User: What surface does this antibody Fv cover on its target, a bacterial MarR family transcriptional regulator?

Target: MCADTKATLSEDAKAVLKTLAESDAPLANKQIATISGLDGKQVTATVKKLKTQGLVDSPARCKYGITQEGKDNLPG

Starting design: VH: QVQLQQSGPELVRPGVSVKISCKGSGHSYTISYAHWVRQSHVKSLEWIGVILPSFGITNYNQRFKGKATMTVDKSSSTAYLELARLTSEDSAIYYCSRKETPLDTYDEYWGQGTTLTVSS VL: DIMLTQSPLSLPVSLGDQASISCRSSQGFLHSYGSIYLEWYLQKPGQSPKLLIYKGSNRYSGVPDRFSGSGSGTDFILKISRVEAEDLGVYYCFQSLEDSRTFGGGTKLEIK

Backbone model:
Amino acid sequence: MCADTKATLSEDAKAVLKTLAESDAPLANKQIATISGLDGKQVTATVKKLKTQGLVDSPARCKYGITQEGKDNLPG
Amino acid sequence: QVQLQQSGPELVRPGVSVKISCKGSGHSYTISYAHWVRQSHVKSLEWIGVILPSFGITNYNQRFKGKATMTVDKSSSTAYLELARLTSEDSAIYYCSRKETPLDTYDEYWGQGTTLTVSS
Amino acid sequence: DIMLTQSPLSLPVSLGDQASISCRSSQGFLHSYGSIYLEWYLQKPGQSPKLLIYKGSNRYSGVPDRFSGSGSGTDFILKISRVEAEDLGVYYCFQSLEDSRTFGGGTKLEIK
Repeated sequence: MCADTKATLSEDAKAVLKTLAESDAPLANKQIATISGLDGKQVTATVKKLKTQGLVDSPARCKYGITQEGKDNLPG
Repeated sequence: QVQLQQSGPELVRPGVSVKISCKGSGHSYTISYAHWVRQSHVKSLEWIGVILPSFGITNYNQRFKGKATMTVDKSSSTAYLELARLTSEDSAIYYCSRKETPLDTYDEYWGQGTTLTVSS
Repeated sequence: DIMLTQSPLSLPVSLGDQASISCRSSQGFLHSYGSIYLEWYLQKPGQSPKLLIYKGSNRYSGVPDRFSGSGSGTDFILKISRVEAEDLGVYYCFQSLEDSRTFGGGTKLEIK
């Protein structure tokens, strides 16, 4: 996938965003993996990409949350 | 409307354990966060911990590790808080709450509270 | 643990006044461009706490628009634009940023 992100998200990205949107707290990668069912390496790579795209932020060290732009990209 | 029903008041001697229940009719398909909070005259609200029953994830307030144990029975939709080696400092009202956060909105429900009195 | 320090501890008001309640955290919230994991609760006498504001500034369902939450970094404020009798009670802030979540000490809003 090119660096220019379109509105289309991978299945891994959708799962991570859904997991974060449904949480009342920011989550560590291990927690995201447990809840989403994704493998830890998949989660780490996906979170890094989503953070670069502005769909996820890091409100505390090694913890991630969904941004408003991330919510706008949820499949629903 | 979801309602959380907690077990009745407890009067116990120091050194024993007690198990408080919190039964709810809830949304089984939604990720549910079961929280425990206590409130005493000396300390205001204290967060004890959260359990995500579908995933076996627990997080405890550091002060309550070794004191509190949270469990859930999914078949009865009941959360439990067990408190060990009770002292008079554990006398408080214990609340359960459930949070469900579909699509980044909040639905939050609280139990009525369970009064625990530890005295000799 | 993150300590939340509320001020004032007691806030006497007349009905119709504006009220402001402060919550200061011992650690800064990083990257405040997204969600702010801070909540506000009201507890009336003899009742369980009730959610007012979640994620820093979002009003919970059924909460009147005279309540607003704001702030970032270490400093957060709950404002009530026109206090009504039903608003009296103890207000708590609450952080869910770290695994060990914490409440503030409370601010009692009471009639002067």

Reply: It covers an acidic loop around target D24, the flanking helices, and a neighboring stretch from D57 to K71. Heavy-chain K99 and light-chain R101 both form salt bridges with D24. Numbering runs sequentially along each chain. All structures and binding outcomes here are computed predictions, not measurements.

User: What do light-chain S96T and R101K do?

Reply: Predicted binding is weaker than for the starting design. In CDR-L3, T96 keeps serine's hydrogen bond to the target D24 backbone, but K101 loses the salt bridge and only grazes target A25. Heavy-chain D104 also loses its backbone hydrogen bond with A21. Lysine may be a poor substitute for arginine's broad charged group, although neither mutation is tested alone.

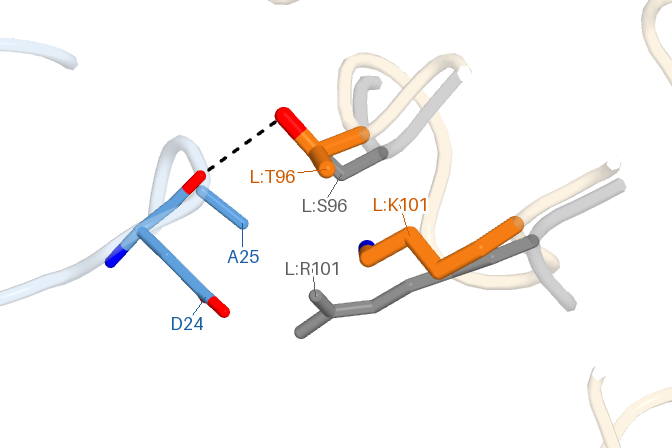
Light-chain S96T and R101K near target D24 and A25, with old side chains gray, new ones orange and target residues blue. Here and below, any dashes link polar atoms that lie close in one sampled model; some don't hold up in repeat predictions, and the text doesn't count them.

User: How about heavy-chain Y33H with light-chain H31Y?

Reply: Predicted affinity is essentially unchanged, so the starting design stays. In CDR-H1, histidine trades tyrosine's hydrogen bond to the target E22 backbone for packing against S23 and D24. In CDR-L1, the new tyrosine has less contact with target S58.

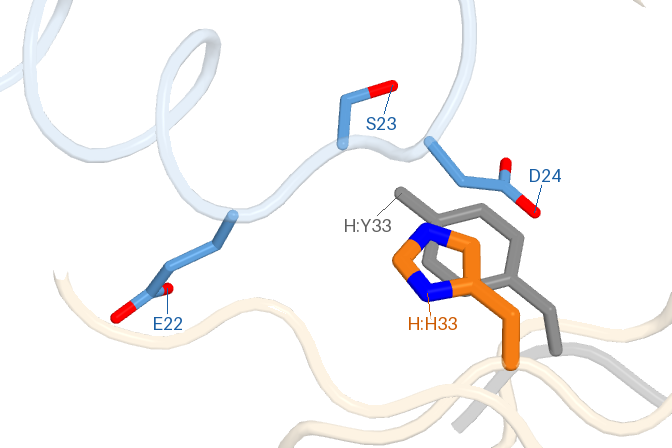
Heavy-chain Y33H beside target E22, S23 and D24.

User: And heavy-chain Y106R with light-chain E98I?

Reply: This candidate is strongly disfavored by the calculation, which finds no reliable placement for it. Beforehand, Y106 in CDR-H3 only brushes target D24, and E98 in CDR-L3 has no consistent target contact, so the contacts do not explain the drop.

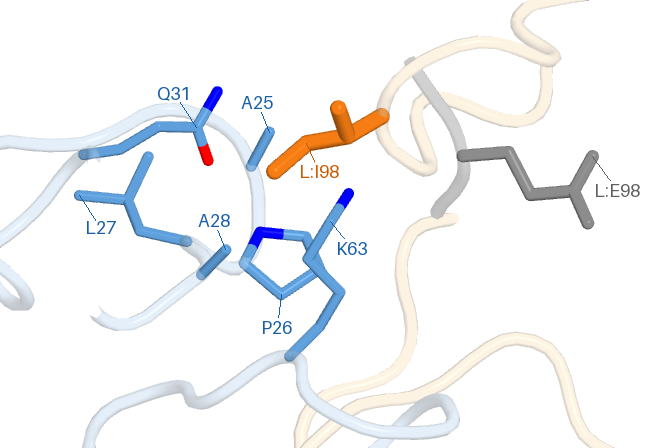
Light-chain E98I, overlaid on the earlier pose, near target P26, Q31 and K63.

User: What happens with heavy-chain I57S and light-chain S96Q?

Reply: Predicted affinity falls sharply, and the binding arrangement becomes uncertain. I57 in CDR-H2 originally rests against target T34 and I35, while light-chain S96 bonds to the D24 backbone. Losing hydrophobic bulk at the first site or crowding the second could be responsible.

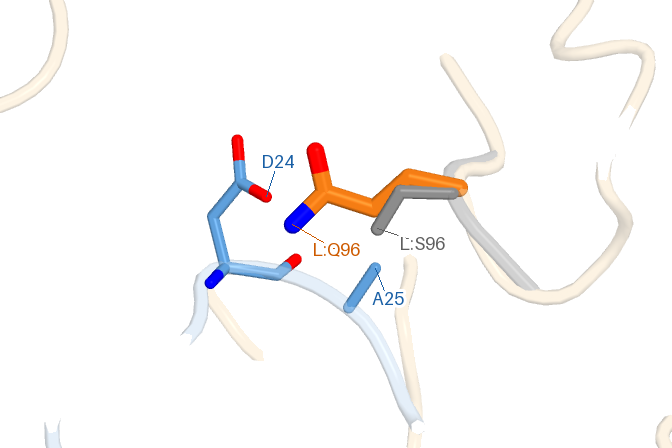
Light-chain S96Q, overlaid on the earlier pose, beside target D24 and A25.

User: What about heavy-chain F55Y, T101I and D104Y?

Reply: Together they are predicted to strengthen binding, giving a new best design so far. In CDR-H2, Y55 lies against target I35 as phenylalanine does. In CDR-H3, I101 gives up threonine's hydrogen bond to the target E22 backbone but packs against both E22 and D24. Y104 exchanges aspartate's links to target A21 and K71, including a salt bridge, for hydrogen bonds to the P75 and G76 backbone and packing against G76. The new contacts may outweigh the lost ones, but no single mutation can take the credit.

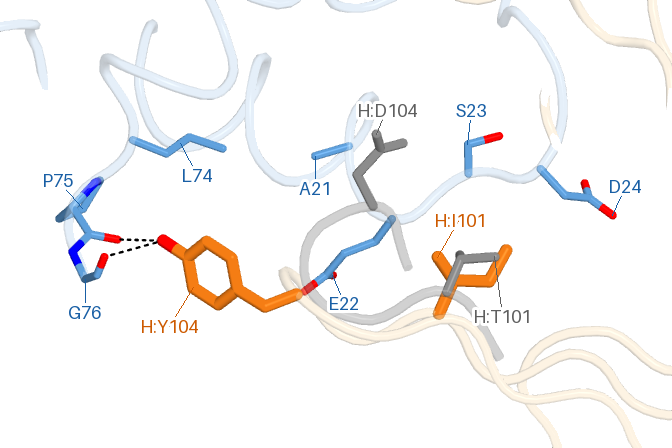
Heavy-chain T101I and D104Y with target A21 to D24 and L74 to G76.

User: On that design, what do heavy-chain P102G and light-chain Y33S do?

Reply: Predicted affinity rises, and both are carried forward. Heavy-chain position 102 shifts its faint contact from target E22 to A21, while neighboring L103 gains packing against target K71. Light-chain S33 only skims target D57 and T67, whereas tyrosine presses against T67. Glycine's flexibility may let CDR-H3 settle better, though the serine could also contribute.

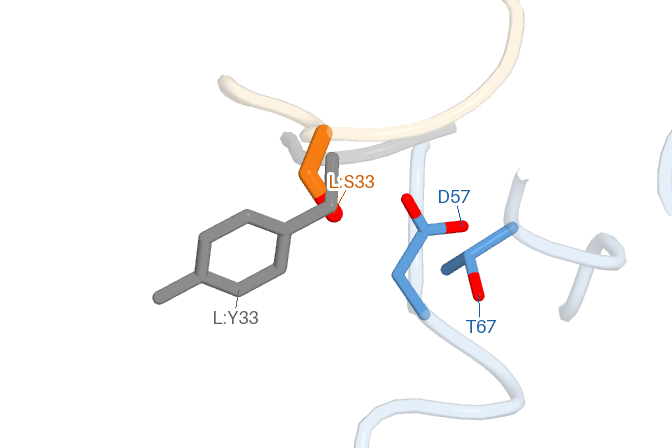
Light-chain Y33S near target D57 and T67.

User: How do light-chain Y37K and D99G fare?

Reply: Predicted binding is far weaker than for the best design so far, with no dependable pose. The mutations remove a CDR-L1 ring that covers target D24, A25, P26 and P59, plus a CDR-L3 salt bridge to target K63. Flexible lysine probably cannot replace that flat surface, and glycine offers no charge.

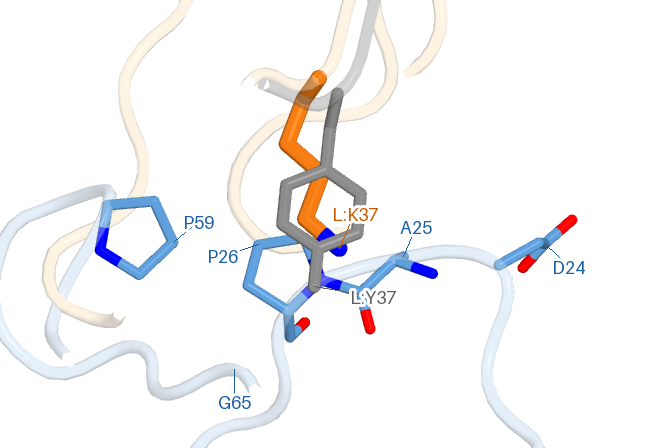
Light-chain Y37K, overlaid on the earlier pose, among target D24, A25, P26 and P59.

User: What of heavy-chain I101F and L103I with light-chain S33A?

Reply: The combination is expected to hurt. Heavy-chain F101 adds contact with target S23, I103 keeps target L74 but loses K71, and light-chain A33 just grazes target D57. Heavy-chain Y104 and light-chain S35 gain hydrogen bonds to the target backbone, but heavy-chain I57 loses target T34, and heavy-chain K99 loses its packing and salt bridge with D24. Those losses plausibly outweigh the gains.

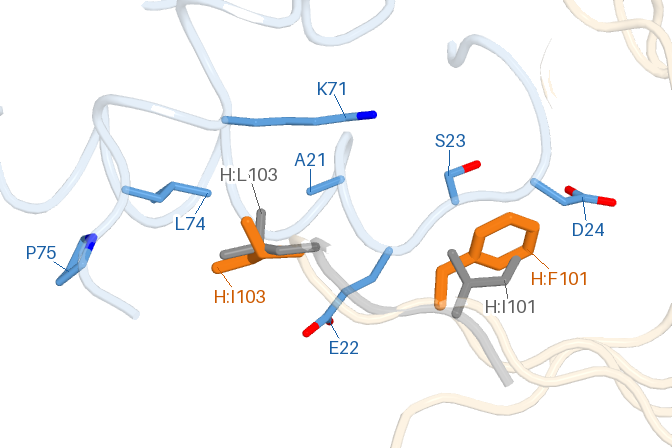
Heavy-chain I101F and L103I near target E22, S23, D24, K71 and L74.

User: And heavy-chain I101F paired with L103Y?

Reply: Predicted affinity falls steeply. F101 contacts target E22 and D24 as isoleucine does, while Y103 keeps target L74 but leaves K71 for K18 and E22. Two added rings may fit CDR-H3 poorly, but the contacts hardly explain so large a drop.

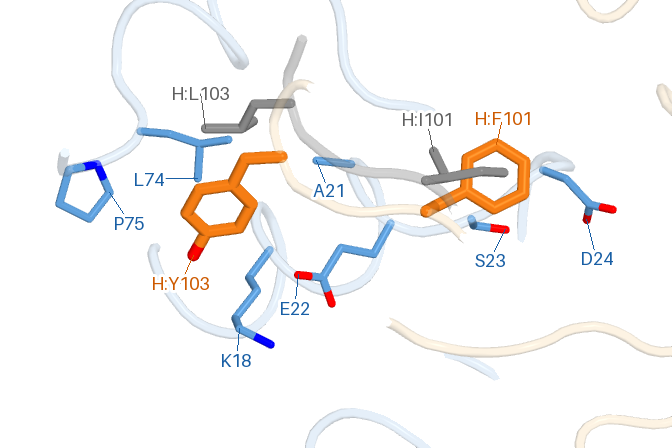
Heavy-chain I101F and L103Y near target K18, E22, D24 and L74.

User: What comes of heavy-chain Y55S with light-chain G34T?

Reply: This candidate is favored by the calculation and becomes the best design so far. Heavy-chain S55 only brushes target T34 and I35, but its neighbors gain packing, L52 against target I35 and I57 against Q31. Light-chain T34 loses glycine's backbone hydrogen bond to target D57 and lightly touches Q68. Heavy-chain Y33 loses its hydrogen bond to target S23 and its packing against D24. Removing the ring may let the aliphatic side chains of CDR-H2 approach the target helix.

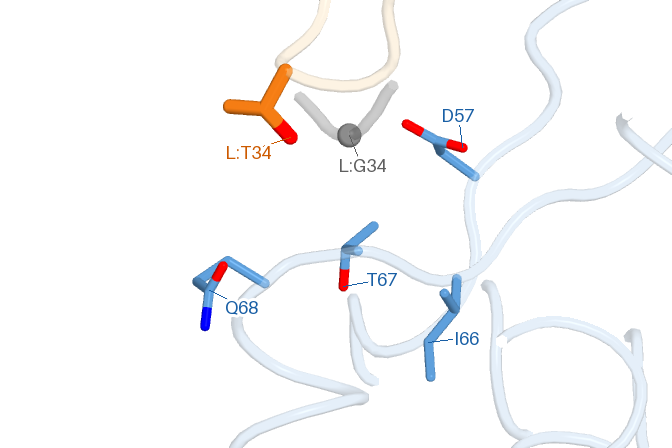
Light-chain G34T near target D57, I66, T67 and Q68.

User: From there, what do light-chain H31Y and I36N do?

Reply: They are predicted to weaken binding. Y31 packs more fully against target S58 than histidine does, and light-chain position 36 has no lasting target contact before or after. The contacts leave this unexplained, though isoleucine might support the shape of CDR-L1.

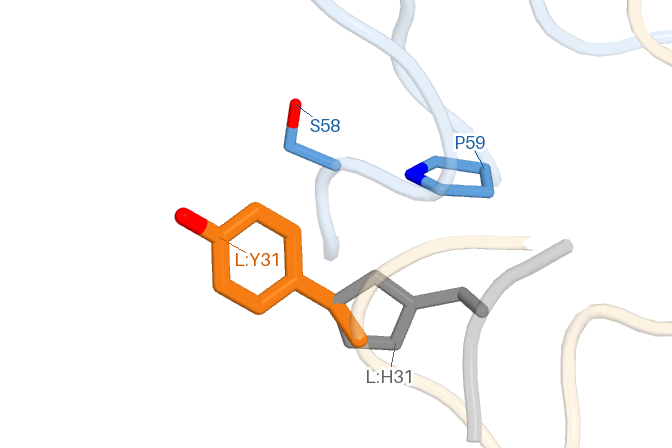
Light-chain H31Y beside target S58 and P59.

User: Suppose light-chain H31Y comes with heavy-chain S55Y?

Reply: Predicted binding is weaker. Light-chain Y31 loses even histidine's faint contact with target S58. Heavy-chain Y55 returns to target I35, and heavy-chain Y33 regains its S23 hydrogen bond and D24 packing, but heavy-chain L52 and I57 lose I35 and Q31, respectively. This reversal supports a small residue at position 55, although H31Y may share the cost.

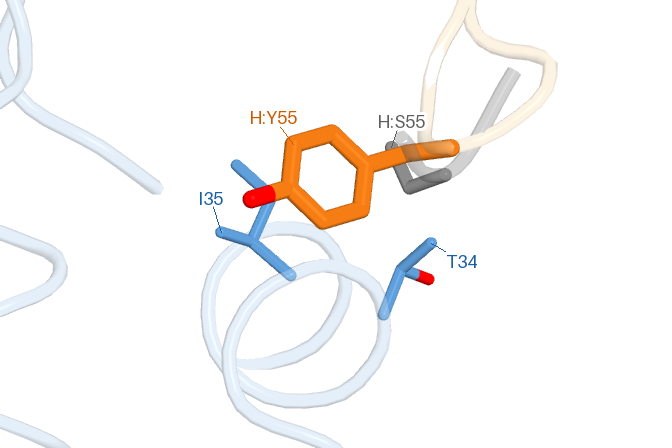
Heavy-chain S55Y beside target T34 and I35.

User: What about light-chain S96R and R101E?

Reply: The pair is expected to hurt greatly. R96 replaces serine's hydrogen bond to the target D24 backbone with a salt bridge, and packs against D24 and A25. However, E101 puts a negative charge beside D24 where arginine supplies a positive one, and light-chain D99 loses a hydrogen bond to target Q31. The relocated arginine apparently cannot offset the repulsion.

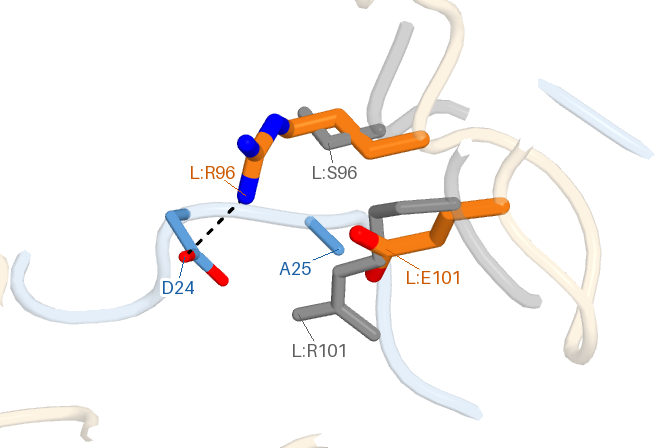
Light-chain S96R and R101E beside target D24 and A25.

User: How do heavy-chain I101A and light-chain Y37L turn out?

Reply: They are heavily disfavored by the calculation, and the complex has no trustworthy pose. Alanine likely cannot match isoleucine's reach across target E22 and D24, nor leucine the ring's coverage of D24, A25, P26 and P59. Either loss could dominate.

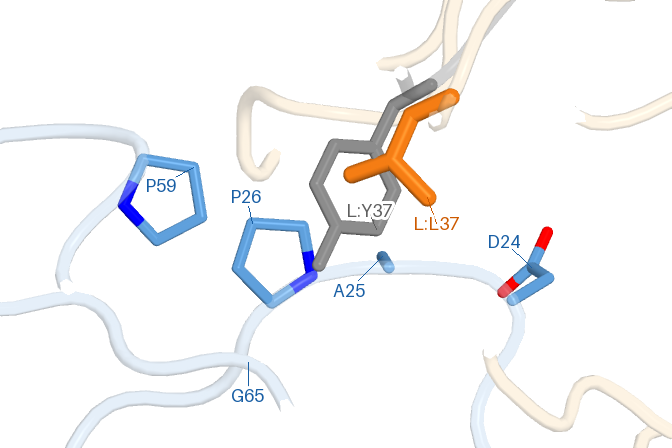
Light-chain Y37L, overlaid on the earlier pose, among target D24, A25, P26 and P59.

User: And heavy-chain L52V with G102Q?

Reply: Predicted affinity falls. The shorter V52 no longer reaches target I35, while Q102 only skims target A21 and E22, adding little to glycine's slight contact. Heavy-chain Y33 regains its hydrogen bond to target S23, which seems insufficient to repay lost packing or loop flexibility.

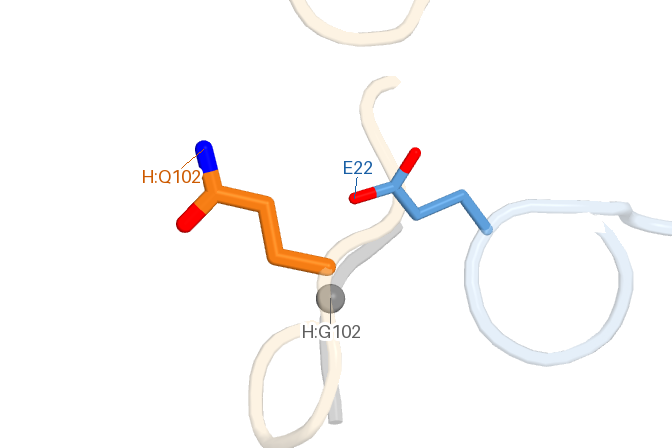
Heavy-chain G102Q near target E22.

User: Which design is best overall, and what does this target want?

Reply: The best carries heavy-chain F55S, T101I, P102G and D104Y with light-chain Y33S and G34T. Its predicted binding is far stronger than the starting design's, and its interface is modelled with confidence.

Final design: VH: QVQLQQSGPELVRPGVSVKISCKGSGHSYTISYAHWVRQSHVKSLEWIGVILPSSGITNYNQRFKGKATMTVDKSSSTAYLELARLTSEDSAIYYCSRKEIGLYTYDEYWGQGTTLTVSS VL: DIMLTQSPLSLPVSLGDQASISCRSSQGFLHSSTSIYLEWYLQKPGQSPKLLIYKGSNRYSGVPDRFSGSGSGTDFILKISRVEAEDLGVYYCFQSLEDSRTFGGGTKLEIK

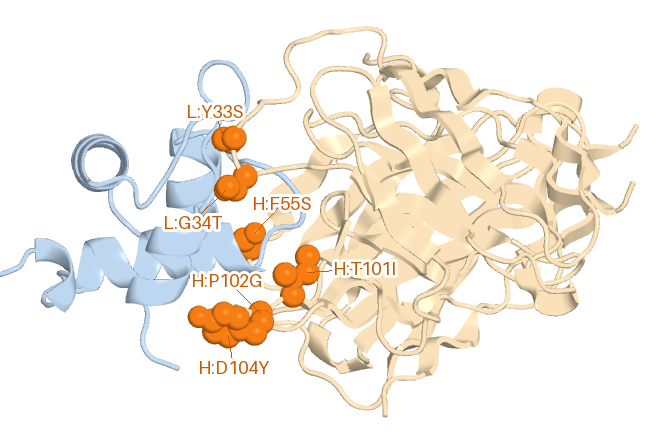
The whole final complex, with the target pale blue, the binder pale orange and side chains that differ from the start as orange spheres.

The predictions favor surrounding target D24 with positive charge from heavy-chain K99 and light-chain R101, a small hydrogen-bonding serine at light-chain 96, and the ring of light-chain Y37. Around that center, they favor aliphatic packing: heavy-chain L52 and I57 on the helix bearing target I35, heavy-chain I101 on E22 and D24, heavy-chain L103 on K71 and L74, and light-chain L97 on P59 and A60. Acidic light-chain D99 complements target K63, and small residues appear to suit heavy-chain 55 and 102 and light-chain 33.

They disfavor negative charge beside D24, long side chains at light-chain 96, losing the ring at light-chain 37, shortening the aliphatic contacts, and aromatic rings at heavy-chain 101 and 103. Because the mutations come in groups, each single-position preference remains an inference.